# Reading a Nanobody Interface, One Substitution at a Time

A tyrosine stands out on the target's final strand: a broad aromatic ring with a polar tip, sitting where a nanobody's loops can reach both it and the strand's backbone. The target is a DUF7668 domain-containing protein from Bacillota. The structures and binding outcomes here are all computed estimates, and only experiments could confirm them.

Target sequence: MNIEQQIKNGVKEIVELLVKEEYRKLEEMNKIGVLTASELSEAILQYGEKLTLPPNQFFDEMDIFKLDNSQKYSEEYSIDFELWSNNRKSDLTLSCEATVNEKNEVNVTIYSVHVL

Starting nanobody: QVQLVESGGGLVQAGGSLRLACIASGRVHGAYALAWFRQAPGKEREFVAAINWSSGTTYYGESVKGRFTISRDNAKNTVYLQMNRLKPEDTAVYFCAALLLPTKDLDDPSKYHFWGQGTQVTVSS

Computed backbone of the complex, before any changes:
Amino acid sequence: MNIEQQIKNGVKEIVELLVKEEYRKLEEMNKIGVLTASELSEAILQYGEKLTLPPNQFFDEMDIFKLDNSQKYSEEYSIDFELWSNNRKSDLTLSCEATVNEKNEVNVTIYSVHVL
Amino acid sequence: QVQLVESGGGLVQAGGSLRLACIASGRVHGAYALAWFRQAPGKEREFVAAINWSSGTTYYGESVKGRFTISRDNAKNTVYLQMNRLKPEDTAVYFCAALLLPTKDLDDPSKYHFWGQGTQVTVSS
């Protein structure tokens, strides 16, 4: 099973849409959890720098942490990913959740975006 | 998900002190800030204090500045509100709340994503 790669692909898709400022698309795809597109847009605007894509290899090095005690899904993970601005690593962190269903299909959603 | 449980409320005479605790479970380290709000009967929720979870930066409502102190213990996933020189006007249910995203409107309860059940504080004259 390729759970780790599914998580990395899911985070990459989210980052690409964040860089494109496609917050409503993220919401329509059910990728923003309890947040709204407006909240997410405002949080990133208040940071004050435009996001840029990291180099592709940076997606291979994200921090993935398995969580205990999921009752709804077989497995849950958390991910912290450093967003980039001005073609360099920023202090703005994307935090995601990943859930794995009984068919080993991964769903990745945004939990928060802020400076840690 | 973040689950928040408040404790430490009670009855105290004016001029006294209480220390509230908010124990967070779940993924609190990803939250931007935790805050205390309070609500007296017949009134709207009032901002009391907030703390940025990672930096420890604190914010206070004008009515409590100088008397209340918010702090955190990241190892225990707990936020505290030390309340000194309590007044009858401080009587309220005190709620802990979690804010997932940065905002300039820290005092707006509609920005907060998770809430505790509240703990009653009663200050008698």

Residues are numbered sequentially along each chain. The tyrosine is the target's Tyr111. The strand runs on through Ser112, Val113, His114 and Val115, beside a helix carrying Glu39, Ala43 and Gln46. In the starting design, the binder's Arg27 (first loop, CDR1) reaches Tyr111 and pairs its charge with the target's Asp80, while Leu100 and Leu101 (third loop, CDR3) pack against strand and helix. Each round tries a substitution on the current lead, the best design so far. Guess before reading each answer.

## G30S

Could G30S, in CDR1, be a help, a hindrance, or neither for binding the target?

A hindrance, by prediction: the variant ranks worse, and the starting design remains the current lead. Gly30 uses its backbone to hydrogen-bond with the target's Ser112 and His114. The model does not place Ser30 with confidence, so the contacts cannot say why the added side chain costs anything.

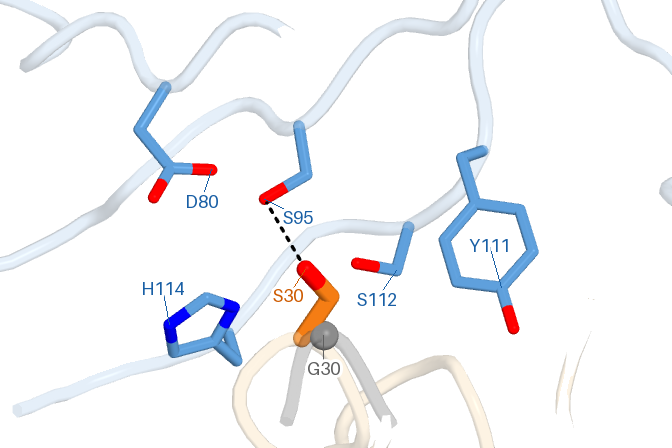
G30S, with the old side chain in gray, the new one in orange, and the target's Asp80, Ser95, Tyr111, Ser112 and His114 in blue. Dashes in these pictures mark polar contacts in a single prediction; the description keeps to bonds found in a majority of the models.

## Y32M

Is the Y32M variant, also in CDR1, an improvement over the current lead?

Yes, a predicted improvement, and Met32 is carried forward. Tyr32 packs against the target's His114; Met32 does the same and also reaches Val115. A plausible reason is that methionine's flexible, nonpolar side chain suits this stretch of strand. Other contacts shift too: the binder's Arg27 gains a salt bridge with the target's Glu97, and Asn52 a hydrogen bond to the backbone of Val115, while Pro102 loses its packing on His114.

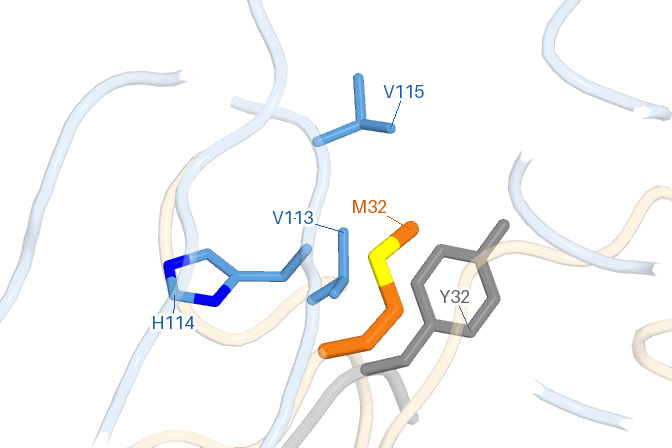
Y32M beside the target's Val113, His114 and Val115.

## L101E

After L101E, in CDR3, does the binder hold the target more or less avidly?

Far less avidly, the model predicts, so Leu101 stays. It packs among the target's Leu35, Glu39, Leu40, Ala43 and Val113, a largely greasy pocket. Glu101 has no confidently modelled position. The likely trouble is a negative charge brought into nonpolar surroundings, with the target's own Glu39 close by.

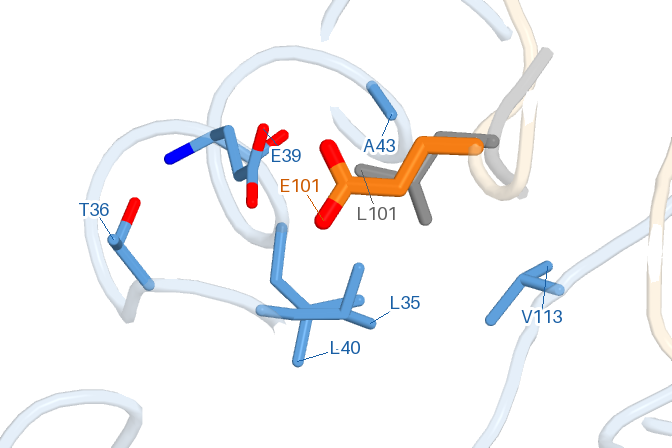
L101E, laid onto the earlier design's pose, near the target's Leu35, Thr36, Glu39, Leu40, Ala43 and Val113.

## P102V

If P102V, the next position along CDR3, were adopted, would it be worth keeping?

Yes: predicted binding improves, and Val102 joins Met32 in the current lead. Pro102 packs on the target's Ala43, Val113 and Val115. Val102 keeps Ala43, adds Leu92, and forms a backbone-to-backbone hydrogen bond with Val113. That bond may be the gain, since proline's backbone is less able to hydrogen-bond than valine's.

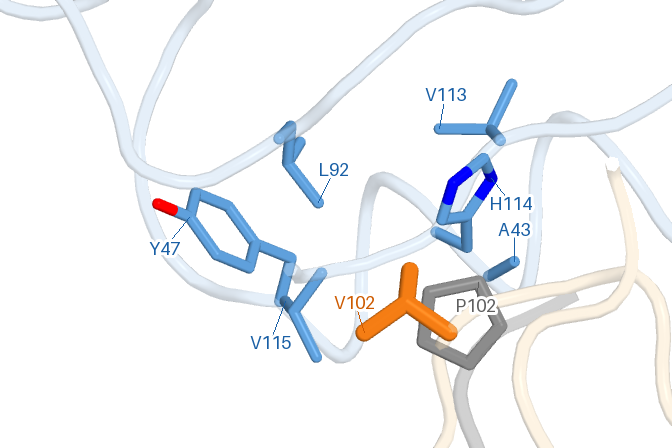
P102V beside the target's Ala43, Tyr47, Leu92, Val113, His114 and Val115.

## K111P

Is binding diminished in the K111P variant, toward the far end of CDR3?

Yes, and by a wide margin in the prediction; Lys111 is retained. The binder's Lys111 forms a salt bridge with the target's Glu42, whereas Pro111 makes no lasting contact. Val102 picks up some packing on the target's Tyr47, evidently too little to compensate. The simplest inference is that Glu42 loses its positively charged partner.

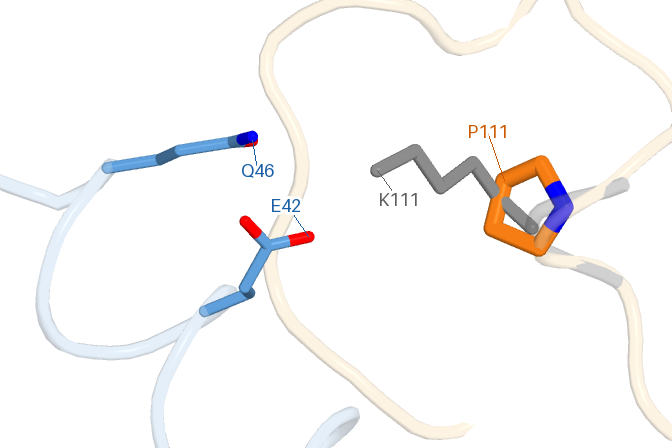
K111P beside the target's Glu42 and Gln46.

## T103I

Is T103I, in CDR3, a neutral change as far as binding goes?

No, it is strongly detrimental by prediction, and Thr103 stays in the lead. Its side chain hydrogen-bonds with the target's Gln46; Ile103 only grazes that residue. Isoleucine is similar in shape but has no polar group to offer, which probably leaves Gln46 unsatisfied. The neighboring Val102 also loses its packing on the target's Ala43, so the damage may not be purely local.

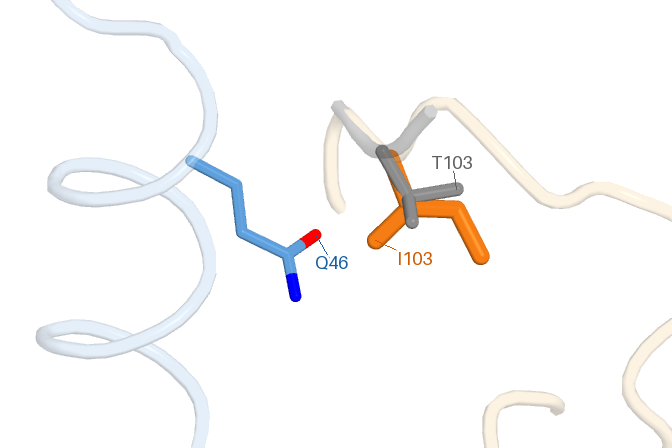
T103I beside the target's Gln46.

## K111G

Back at position 111, would K111G be a help, a hindrance, or neither?

A hindrance, according to the model, so the lead keeps Lys111. Gly111, like proline before it, has no steady contact with the target, and the salt bridge with Glu42 is gone. Two very different replacements share that loss, which strengthens the inference that the charge pairing matters. Glycine's predicted drop is the smaller one, and the contacts do not show why.

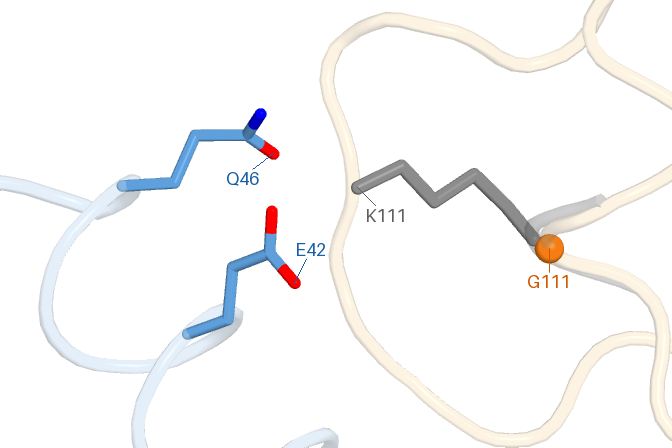
K111G beside the target's Glu42 and Gln46.

## A31N

Is A31N, in CDR1, a step up from the current lead?

No, it is a large step backward in the prediction, and Ala31 remains. Alanine has only a marginal contact with the target's His114, so there is little binding to lose here directly. Asn31 is not confidently placed. Its polar side chain may simply suit this spot poorly, but the contacts cannot confirm that.

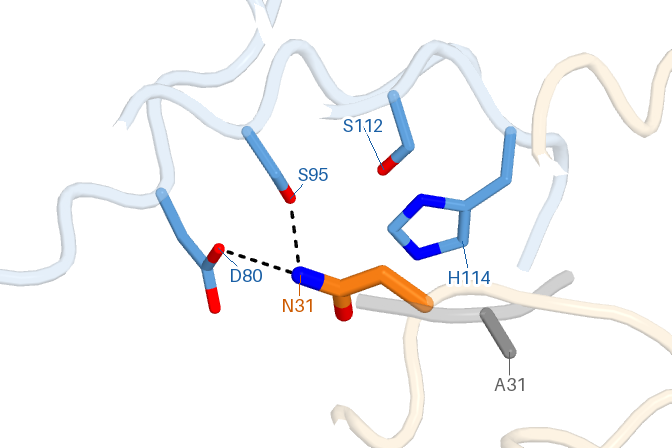
A31N near the target's Asp80, Ser95, Ser112 and His114.

## K104Y

After K104Y, in CDR3, is the grip on the target predicted to be stronger or weaker?

Weaker, so Lys104 is kept. The side-chain contacts hardly differ: Lys104 skims the target's Gln46, and Tyr104 skims Gln46 and Tyr47. A bulky aromatic ring has gained almost nothing to lean on, and the contacts leave the decline unexplained.

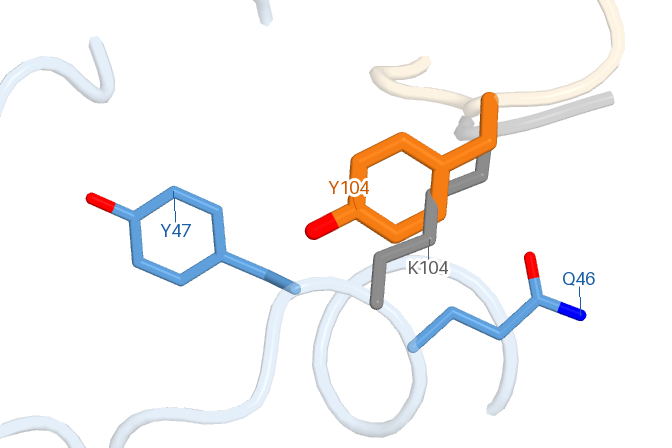
K104Y beside the target's Gln46 and Tyr47.

## A31V

Position 31 again: if A31V were adopted, would it be worth keeping?

Yes, with better binding predicted. Val31 enters the current lead alongside Met32 and Val102. The contact change is modest: Ala31 lightly touches the target's His114, and Val31 lightly touches Tyr111 instead. Gly30 even loses its backbone hydrogen bond to His114. One tentative explanation is that a somewhat larger nonpolar side chain is at home near the tyrosine's ring.

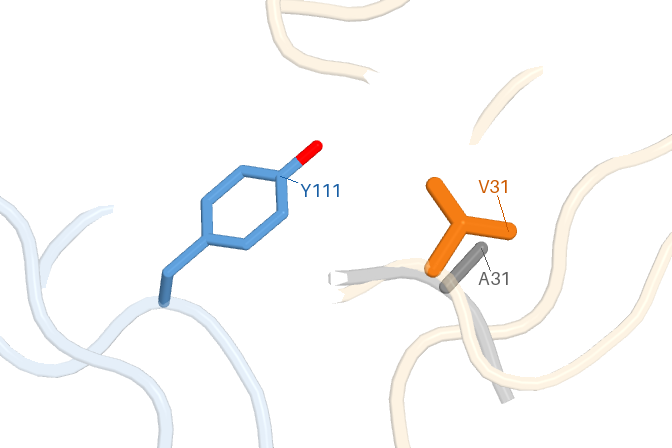
A31V beside the target's Tyr111.

## M32N

Does M32N, at a position already altered once, diminish binding?

No; binding is predicted to be about the same, so the lead stays as it is, with Met32. Asn32 still packs on the target's His114, and it replaces methionine's packing on Val115 with a hydrogen bond to that residue's backbone. The two kinds of contact may roughly balance, although Val102 also loses its packing on Ala43.

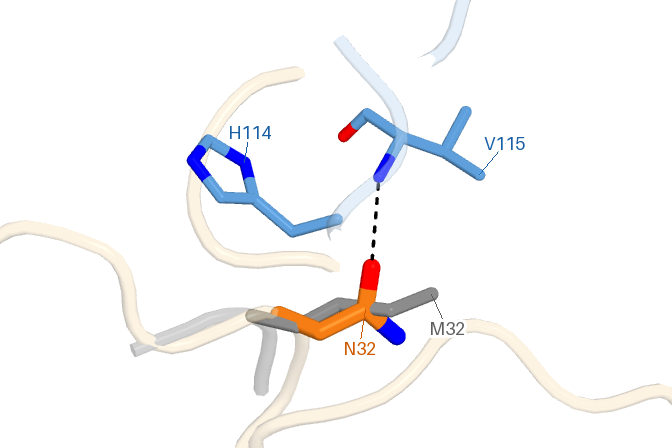
M32N beside the target's His114 and Val115.

## S55R

Is S55R, in the second loop (CDR2), neutral for binding?

Yes, near enough, by prediction, and Ser55 stays. This is a puzzle, because the contacts look richer: Ser55 barely meets the target's Leu116, while Arg55 packs on it and hydrogen-bonds to its backbone. Nothing in the contacts explains why this brings no benefit. More contacts need not mean better predicted binding.

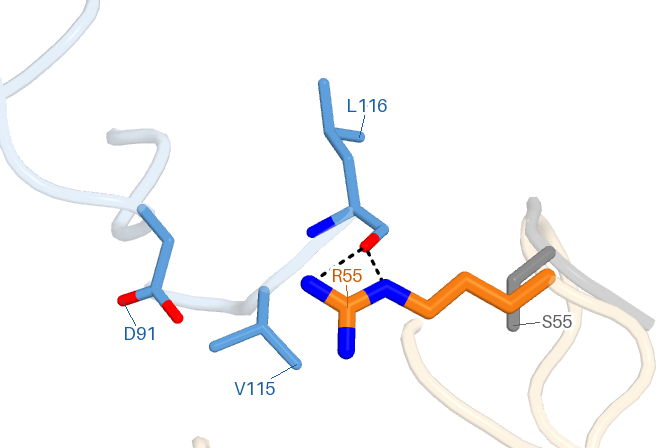
S55R beside the target's Asp91, Val115 and Leu116.

## G30S, on the newer lead

What is the verdict on G30S now that the lead carries Val31, Met32 and Val102: a help, a hindrance, or neither?

Neither, really; the model puts it level with the lead, which keeps Gly30. Ser30 packs on the target's Tyr111 and retains the backbone hydrogen bond to Ser112. Against that, Arg27 loses its backbone hydrogen bond to Tyr111, and the binder's His29 loses its hydrogen bond to Asp80. Gains and losses may cancel. On the starting design this substitution was predicted to hurt, so its effect seems to depend on its surroundings, though which of them matters is unresolved.

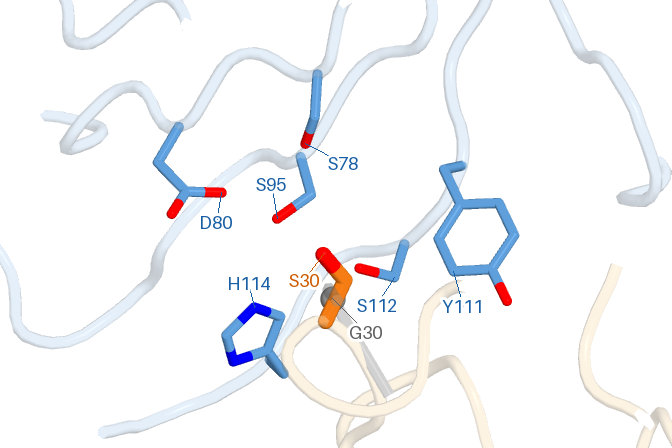
G30S on the newer lead, beside the target's Ser78, Asp80, Ser95, Tyr111, Ser112 and His114.

## D105P

Would D105P, in CDR3, improve on the current lead?

No, it is predicted to be worse, and Asp105 is retained. Asp105 hydrogen-bonds with the target's Gln46; Pro105 has no stable contact. The hydrogen bonds from Thr103 and from the backbone of Lys104 to Gln46 vanish as well, as does Val102's packing on Ala43. Proline's side chain cannot hydrogen-bond, which probably accounts for part of the loss.

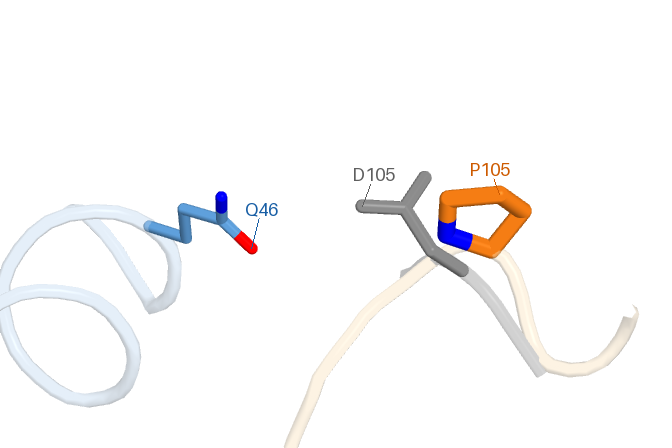
D105P beside the target's Gln46.

## H113F

After H113F, near the end of CDR3, does the binder bind more or less avidly?

Less avidly, by prediction, so His113 stays. Histidine packs on the target's Leu35 and hydrogen-bonds with Glu39. Phe113 packs on both residues but cannot form that hydrogen bond, a likely reason for the decline. Leu100 also loses its packing on Leu35.

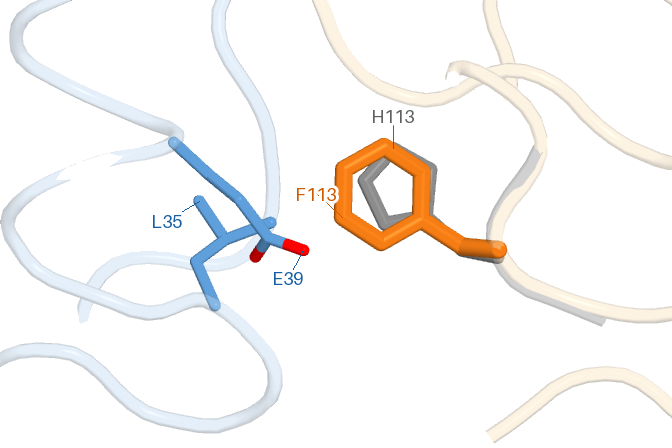
H113F beside the target's Leu35 and Glu39.

## L101A

At position 101 once more, would L101A be worth keeping?

No; predicted binding falls sharply, and Leu101 remains. Of its partners Leu35, Glu39, Leu40, Ala43 and Val113, Ala101 keeps only Leu35. Alanine is probably too small to fill the space. Nearby, Leu100 moves its packing from Leu35 to Val34, and the binder's Asp105 comes close to the target's Glu42, placing like charges together.

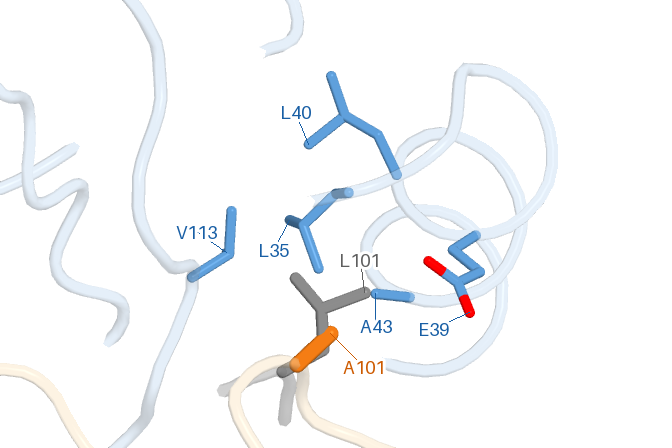
L101A beside the target's Leu35, Glu39, Leu40, Ala43 and Val113.

## The design that comes through

The best design overall is the starting nanobody with A31V, Y32M and P102V. It is predicted to bind far better than the start, though its modelled interface earns only moderate confidence.

Final design: QVQLVESGGGLVQAGGSLRLACIASGRVHGVMALAWFRQAPGKEREFVAAINWSSGTTYYGESVKGRFTISRDNAKNTVYLQMNRLKPEDTAVYFCAALLLVTKDLDDPSKYHFWGQGTQVTVSS

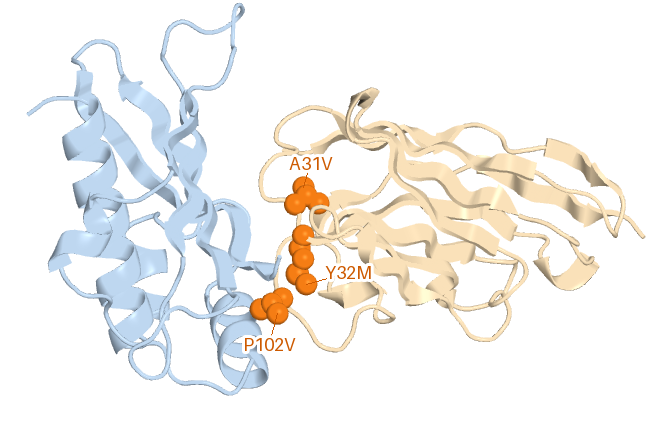
The whole final complex, with the target in pale blue, the binder in pale orange, and the side chains that differ from the start as orange spheres.

## What this target wants from a binder

The predictions favor a large nonpolar side chain at position 101, filling the pocket around the target's Leu35, Leu40, Ala43 and Val113. Both a charged and a small replacement fare far worse there. At 102, valine is favored over proline, perhaps for its backbone bond to Val113.

The helix asks for polar partners. The models favor a positive charge at 111 to meet Glu42, a histidine at 113 to hydrogen-bond with Glu39, and hydrogen-bonding side chains at 103 and 105 for Gln46. Lysine is preferred to tyrosine at 104, for reasons the contacts leave open.

Along the strand, a small nonpolar residue suits position 31, with valine ahead of alanine and asparagine far behind. Position 32 is more tolerant: methionine beats tyrosine, and asparagine matches methionine. Glycine at 30 is the safe choice, since serine is at best neutral. Arg27 was never varied, but its contacts with Tyr111 and Glu97 argue for leaving it alone.

What to avoid, then, is charge in the greasy pocket, proline at 105 or 111, and nonpolar replacements where the helix is offered a hydrogen bond. And treat an added contact, like arginine's at 55, as a reason to test a substitution rather than as proof that it helps.